Side-chain swaps in a nanobody against the bacterial flagellar protein FlgN

FlgN target: MKSVRGEFVRKLGCLRLELQHLEESLRTNNLSGIEDQSRSIQDLLLDLVKQQRKLTRAEQLSLRPRFASLREDALHSLEVARRILDDSLEAMLVLVKSVQETSGYGRDAQGTSIMVDRKA

Starting nanobody (VHH): QVQLQESGGGSVQAGGSLRLSCVASGSISSIKMTDWYRQAPGKQRELVAGITSTGYTYYGDFVKGRFTISRDNAKNTVYLQMDSLKPEDTAVYYCAAGVRIGGRIEPGYWGHGTQVTVSS

A model of the two together, with the target as the first chain:
Amino acid sequence: MKSVRGEFVRKLGCLRLELQHLEESLRTNNLSGIEDQSRSIQDLLLDLVKQQRKLTRAEQLSLRPRFASLREDALHSLEVARRILDDSLEAMLVLVKSVQETSGYGRDAQGTSIMVDRKA
Amino acid sequence: QVQLQESGGGSVQAGGSLRLSCVASGSISSIKMTDWYRQAPGKQRELVAGITSTGYTYYGDFVKGRFTISRDNAKNTVYLQMDSLKPEDTAVYYCAAGVRIGGRIEPGYWGHGTQVTVSS
């Protein structure tokens, strides 16, 4: 069990890095980065939960400040993601209203009609 | 494709200080984190400290504020400042570069190691 704490600490560093990469991918609309980093974060969290159960009570207490700092970083990244999604939704709503005002037909950027149809 | 070269090891009296350097060359942009490990004879290799490409630092518990990791991006060098050295810090110290292998960041490249000897 001697190396469990070192492995745990390194994985906390990896998790923090992936959260920072995710934040950058969100800001730059790097969709493949968002997917890859989100998957890596999920895997790291599962590993960390399993490894936390192997730590002694004293080890868990000594790591509390690192968990608090990590939670703050995760919440910040989630807030960045929420703001980006809200901005994207607002842009889509403006587009939809513009299409509705000029016509009842059209197609969106992903090949589905944002317009649609019409009629009756 | 990444080469790492450690330097700065040597012999000091207990209570002394040393600064280790790890210079990276080659595919430097692939390095996501740089770790220092140490291994004493007959012991498992253990994490001493690490720093991510974004500057987040982490330390093994035995460090207890005695060591500081830092990076000079202009020189592609990661430093380990070791203060208040104890005889139990005697080991070979290795630099490792973490790179993405599959979906995880793993120590894919290692330096040759530098000896640190602390006499009482």

The site is mostly one helical face of FlgN. In the starting model, the nanobody's L47, Y56 and Y58 cover the target stretch from G6 to R16, M33 rests on target C14, and T52 and T54 meet target L17. Nanobody D61, D35, R100 and R104 form salt bridges with target R5, R10, E18 and D47, respectively. Numbering runs sequentially along each chain and follows no antibody scheme.

All structures and binding changes here are computer predictions, with nothing measured at the bench. Each candidate is built from, and compared with, the incumbent, meaning the best design so far.

1. P107Q, in CDR3, is predicted to improve binding and becomes the incumbent. Proline only grazes target R10, whereas glutamine lies against it and hydrogen-bonds to target K2. In the framework, Y37 gains a hydrogen bond to target E7 and R45 pairs its backbone with that of target M1, although CDR3's I105 loses its backbone bond to R10. A flexible polar side chain plausibly helps the nanobody settle against the target's N-terminus.

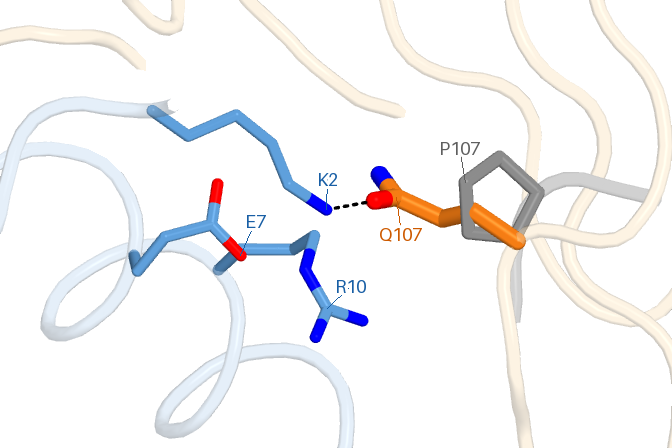
P107Q with target K2, E7 and R10, showing the old side chain in gray, the new one in orange and target residues in blue. Dashes in these pictures mark polar contacts in a single prediction; the text follows the consensus of the predictions, so the two can differ.

2. Y58W/Y59H/R100K scores far below the incumbent and is dropped. In CDR2, tryptophan at 58 keeps target V9 and G13 but loses R10, while histidine at 59 preserves the backbone hydrogen bond to target R66. In CDR3, lysine at 100 still pairs with target E18 but lacks arginine's hydrogen bond to H21. Nearby packing thins too. The losses at 58 and 100 are reasonable suspects, though no swap is isolated.

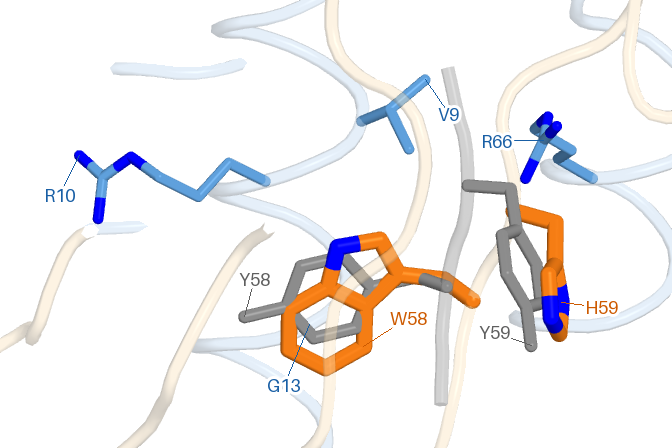
Y58W and Y59H with target V9, R10, G13 and R66.

3. K32Q/G103V/R104F is predicted to boost binding, and all three swaps carry forward. CDR1 position 32 stays at the fringe of target L17 and H21. In CDR3, valine gives position 103 a side chain to rest on target D43, and phenylalanine at 104 trades a salt bridge with D43 for packing along target D43, L44 and D47. Nanobody I105 and E106 also gain polar contacts with target R10. Better coverage of this second helical stretch may explain the gain, but the credit belongs to the set.

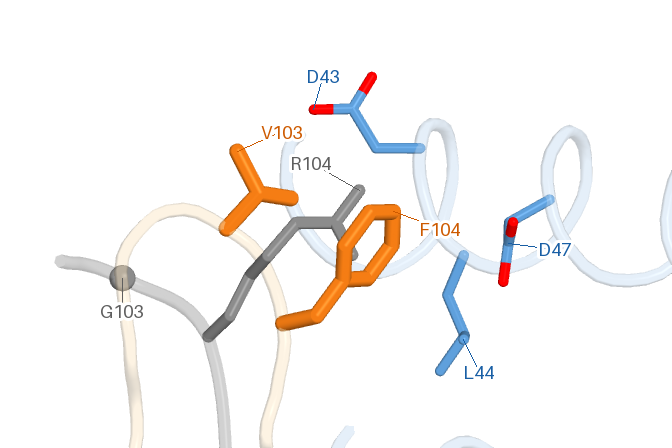
R104F and G103V beside target D43, L44 and D47.

4. D35E, in CDR1, is predicted to diminish binding sharply, so aspartate stays. Either acid lies against target R10, but with glutamate the nanobody loses the hydrogen bonds from Y37 to target E7 and from R45 to target S3, along with Y58's contact with R10. Since the charge is unchanged, the extra methylene probably disturbs a close fit.

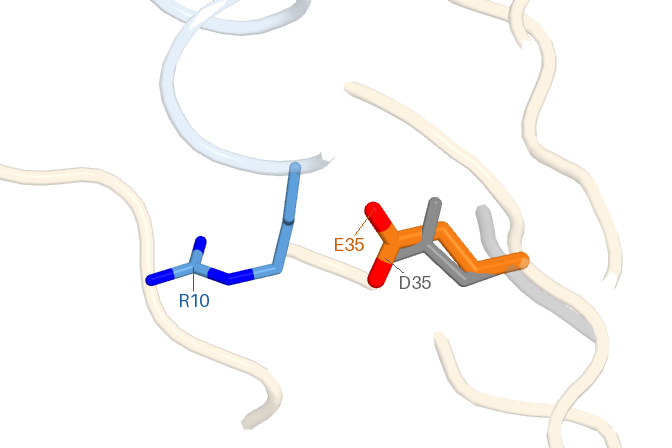
D35E next to target R10.

5. With T52H, in CDR2, the design falls far below the incumbent. Threonine sits against target L17, and the histidine variant cannot be placed reliably on the target. There are no new contacts to interpret, but an imidazole ring may simply be too large for a spot so near the helix.

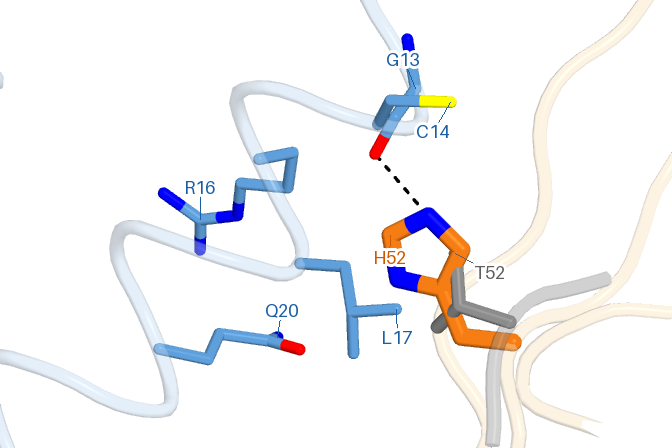
T52H among target G13, C14, R16, L17 and Q20.

6. E106P, in CDR3, leaves predicted binding about the same and is not adopted. Glutamate's salt bridge with target R10 gives way to a glancing proline contact. Meanwhile nanobody D35 takes up a bridge to R10 and M33 reaches target R10 and G13, while F104 loses target D43. These changes may offset each other, and the bridge from 106 looks dispensable.

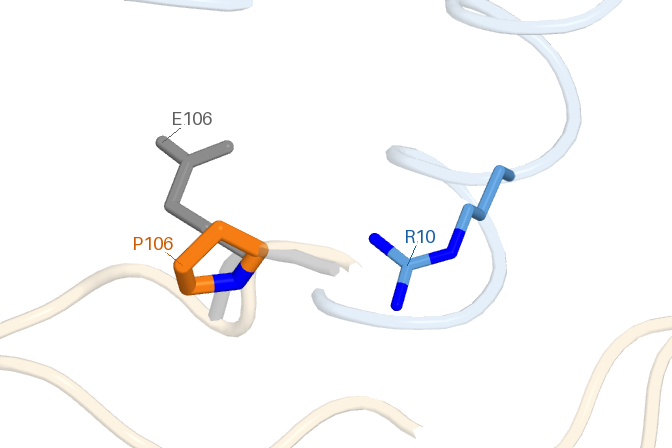
E106P next to target R10.

7. E106K scores above the incumbent and replaces it. The salt bridge to target R10 disappears, and lysine finds no lasting partner. The gains lie elsewhere: nanobody Y37 packs against target E7, Q44 meets target S3, and R100 recovers its hydrogen bond to target H21, while V103 and F104 give up some packing. The charge reversal may let CDR3 sit differently, but no direct contact explains the result.

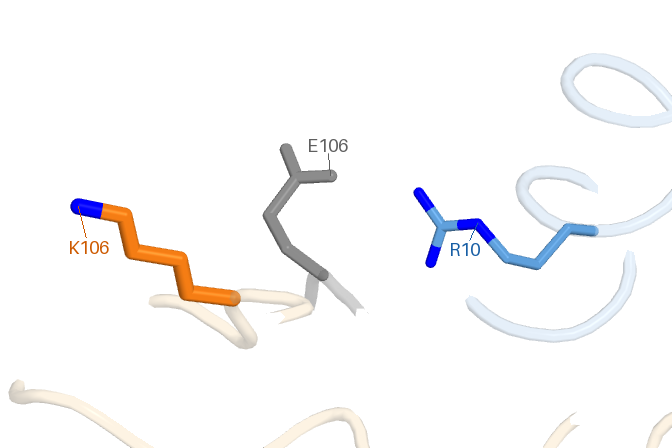
E106K shown with target R10.

8. S53W/R100S/Q107D is predicted to impair binding severely and is discarded. The variant has no dependable pose. In the incumbent, CDR2's S53 only skims target L17 and H21, R100 holds target E18 and H21, and Q107 engages target K2 and R10. The swaps add bulk at the first site and shorten the side chains at the other two, and any of these could contribute.

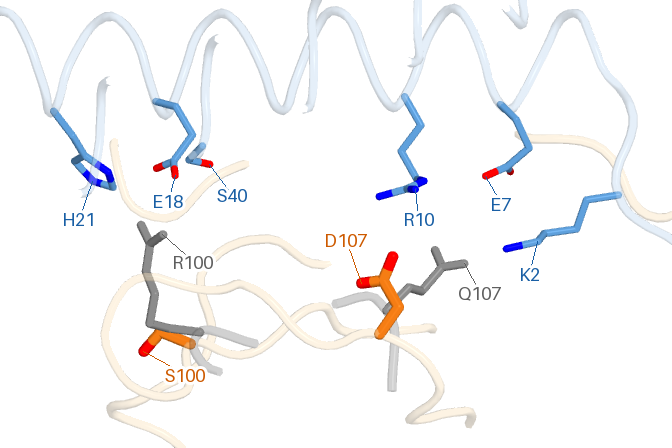
Q107D and R100S, with the variant laid onto the incumbent's pose, near target K2, E7, R10, E18, H21 and S40.

9. The reversion Q107P scores far below the incumbent, so glutamine is kept. Proline merely brushes target K2 and R10 and has no side-chain amide to bond with K2. Framework contacts from Y37 to target E7 and from Q44 to target S3 go too, and a regained salt bridge between nanobody D35 and R10 does not compensate. As in candidate 1, Q107 appears to support the whole N-terminal patch.

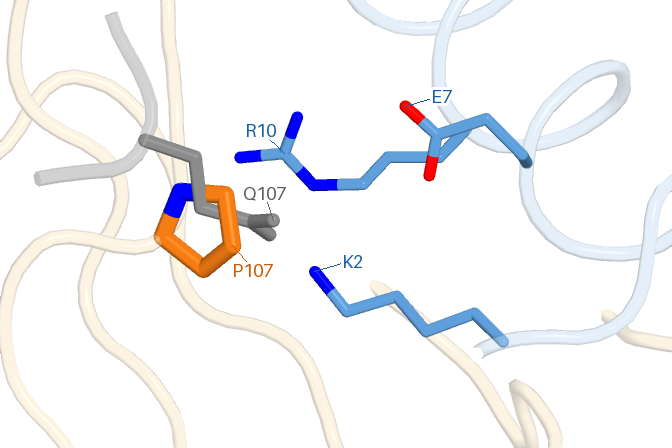
Q107P with target K2, E7 and R10.

10. Q32K/V103G/Q107P, restoring three starting residues, brings a large predicted loss of binding and is rejected. Position 32 remains peripheral. Glycine at 103 gives up valine's packing against target D36, R39 and S40, and proline again loses the bond to target K2. Nanobody F104 regains target L44 and D47 without rescuing the design. Since Q107P alone is already very costly, the price of the other two swaps cannot be read here.

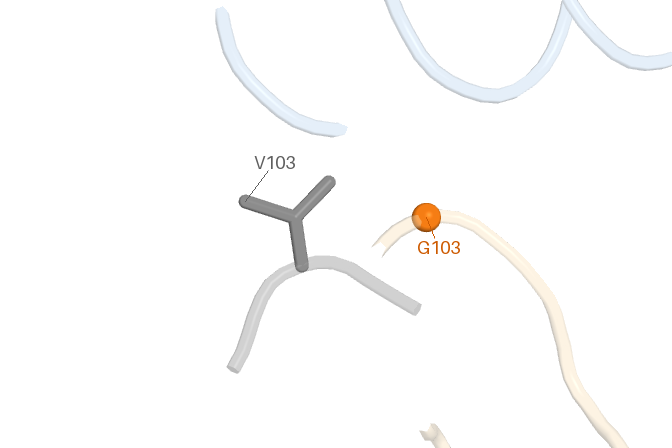
V103G, with the old binder laid onto the new pose and no target residue near enough to draw.

11. D35S puts the design far below the incumbent. Aspartate lies against target R10, while the serine variant yields no trustworthy arrangement of the complex. Serine is shorter and uncharged, and the longer glutamate also fares badly, so this CDR1 position seems to need aspartate's particular reach, probably along with its charge.

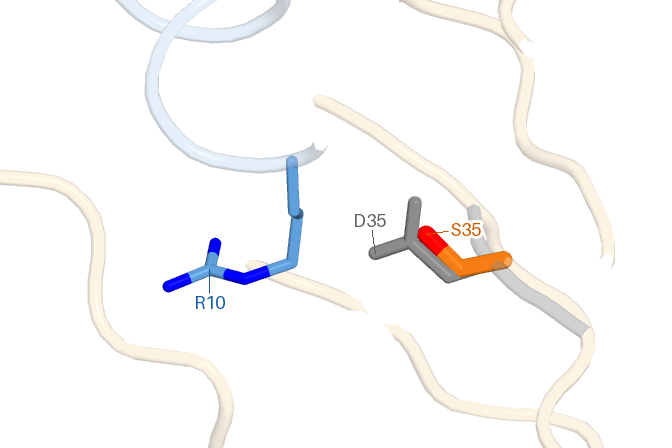
D35S, laid onto the incumbent's pose, beside target R10.

12. T52F is predicted to diminish binding greatly, and threonine remains. The incumbent's T52 contacts target L17, but with phenylalanine the model settles on no convincing pose. A hydrophobic ring might seem a natural partner for leucine, yet it does as poorly as histidine. Size is the likeliest problem common to both.

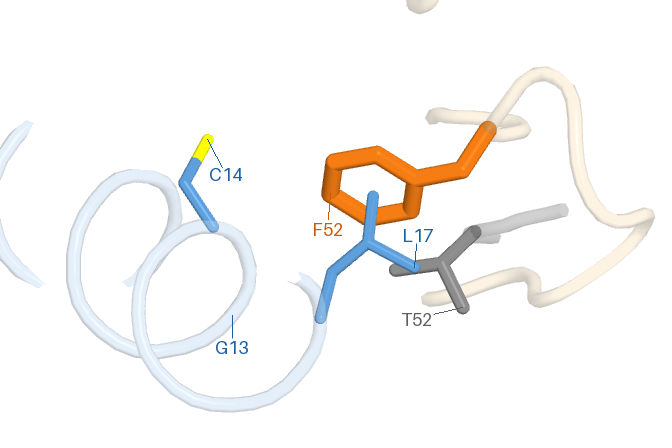
T52F near target G13, C14 and L17.

13. Y58L, in CDR2, scores far below the incumbent. Tyrosine spans target V9, R10 and G13, whereas leucine reaches only V9. Nanobody M33 also loses target C14, and R100 its bond to target H21, and new salt bridges elsewhere do not make up the difference. A glycine leaves a flat opening on a helix, which an aromatic ring probably covers better than a branched side chain can.

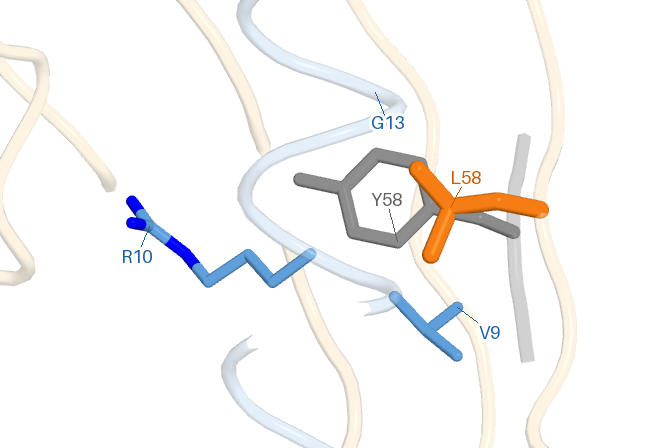
Y58L with target V9, R10 and G13.

14. Q32R, in CDR1, is predicted to impair binding and is not kept. Glutamine sits at the edge of target L17 and H21, and arginine only grazes L17, so the local contacts explain little. Farther off, nanobody V103 and F104 gain packing while the contacts that arrived with E106K vanish, including R100's hydrogen bond to target H21. The effect looks indirect.

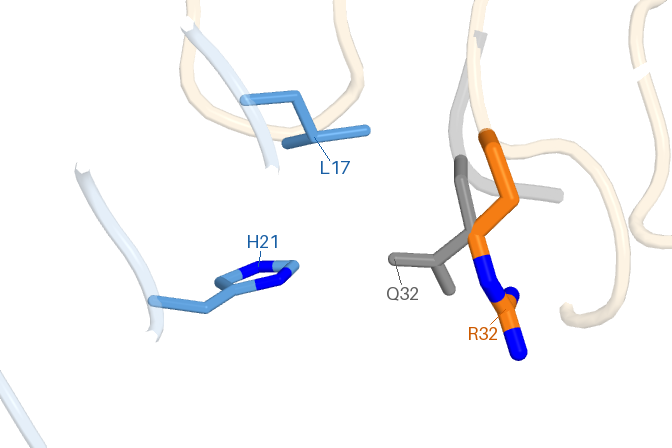
Q32R near target L17 and H21.

15. For Y56G/Y58N/R100M, predicted binding drops steeply, and the incumbent stands. No reliable pose emerges. The swaps remove the CDR2 rings that cover target V9, R10, G13 and R16, together with the CDR3 charge that pairs with target E18. Losing both kinds of contact plausibly leaves too little to position the nanobody, though each swap's share is unknown.

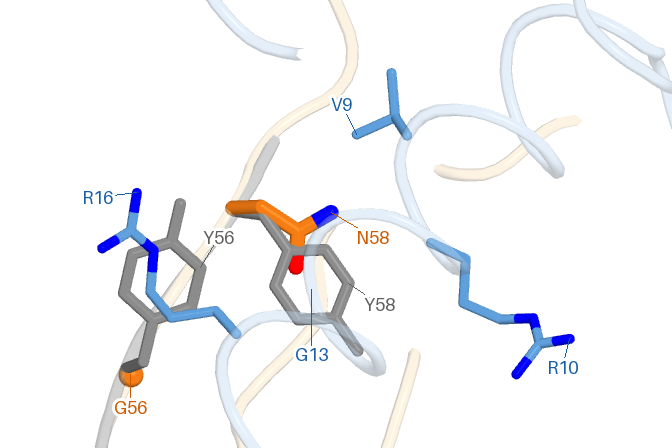
Y58N and Y56G, laid onto the incumbent's pose, with target V9, R10, G13 and R16.

16. R100I lands far below the incumbent. Isoleucine can form neither the salt bridge to target E18 nor the hydrogen bond to H21, and it ends up against target E23 and R27 in a shifted pose. Framework contacts with target M1, K2 and S3 are lost as well. This suggests that arginine helps fix where the nanobody sits along the helix.

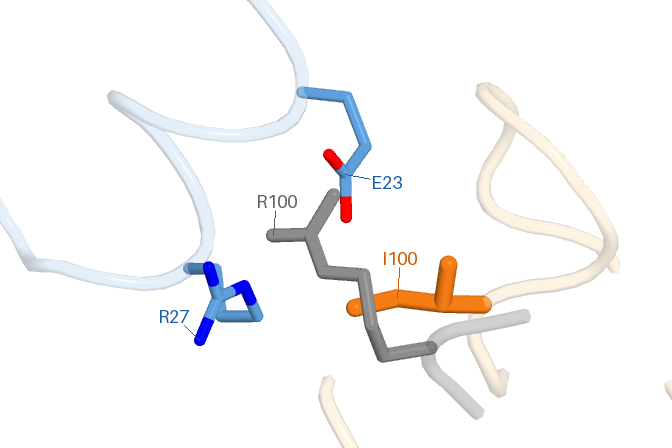
R100I, with the old binder laid onto the new pose, beside target E23 and R27.

17. R100S, on its own, is predicted to impair binding heavily, so arginine stays. Serine loses target E18 and H21 and makes no stable contact in their place. Nanobody D61 gains bonds to target S62 and R66, but packing against target S3, E7 and D36 is reduced. With both a small polar residue and a hydrophobic one faring badly, the position appears to want a long, positive side chain.

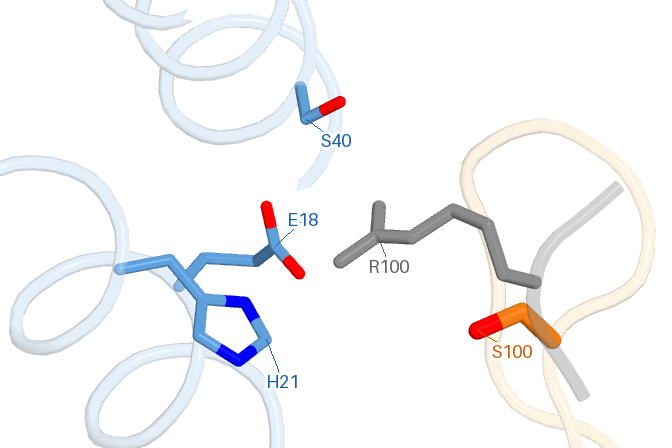
R100S with target E18, H21 and S40.

18. F104L, in CDR3, scores far below the incumbent and is set aside. Phenylalanine lies across target S40 and D43, while leucine contacts D43 and L44. Its neighbor I105 comes away from target C14 and E18, and framework Q44 from target S3. Hydrophobicity alone seems insufficient, and the ring may hold the loop so that I105 can pack.

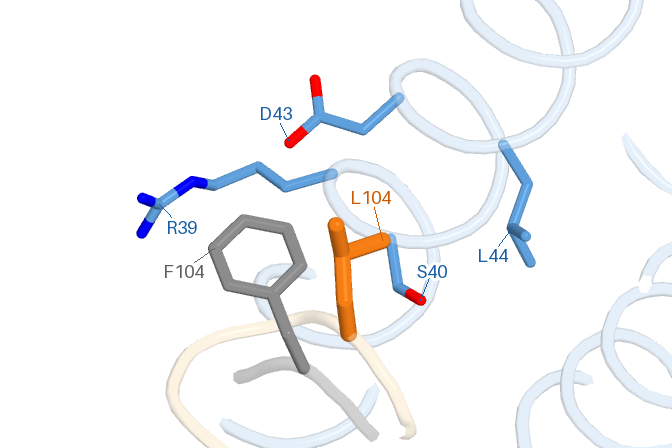
F104L with target R39, S40, D43 and L44.

The best design overall is candidate 7, which carries K32Q/G103V/R104F/E106K/P107Q. Its interface is modelled with confidence, and it is predicted to bind far better than the starting nanobody.

Final sequence: QVQLQESGGGSVQAGGSLRLSCVASGSISSIQMTDWYRQAPGKQRELVAGITSTGYTYYGDFVKGRFTISRDNAKNTVYLQMDSLKPEDTAVYYCAAGVRIGVFIKQGYWGHGTQVTVSS

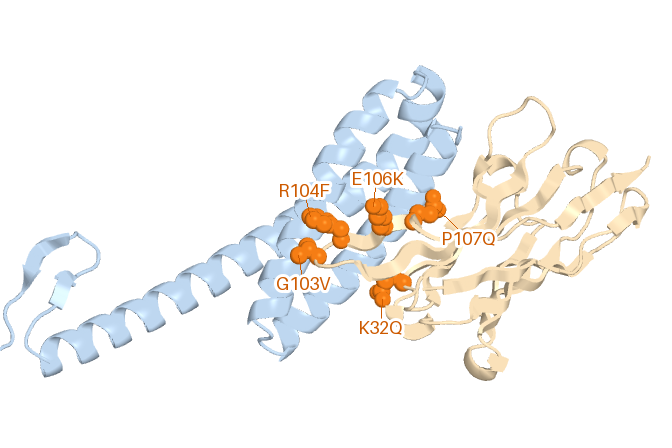
The whole final complex, with FlgN pale blue, the nanobody pale orange and side chains that differ from the start as orange spheres.

Along FlgN's main helix, the predictions favor a closely fitted set of nanobody side chains: aspartate at 35 against target R10, a small threonine at 52 against target L17, tyrosine at 58 across target V9, R10 and G13, and arginine at 100 reaching both target E18 and H21. Nanobody M33, L47, T54, Y56 and D61 complete that face, though none is tested alone.

At the target's N-terminus, they favor glutamine at nanobody position 107, which bonds to target K2 and comes with framework contacts through Y37 and R45. On the second helical stretch they favor phenylalanine at 104, accompanied by valine at 103, whose separate contribution is unknown. At 106, lysine is preferred to glutamate even though that sacrifices a salt bridge.

The swaps to avoid, by these predictions, are rings at 52, a longer acid or a serine at 35, leucine in place of the aromatics at 58 and 104, uncharged residues at 100, proline at 107 and, less severely, arginine at 32. Added contacts in one spot often come with losses in another, and the favored design holds the target's N-terminus and its E18/H21 patch at the same time.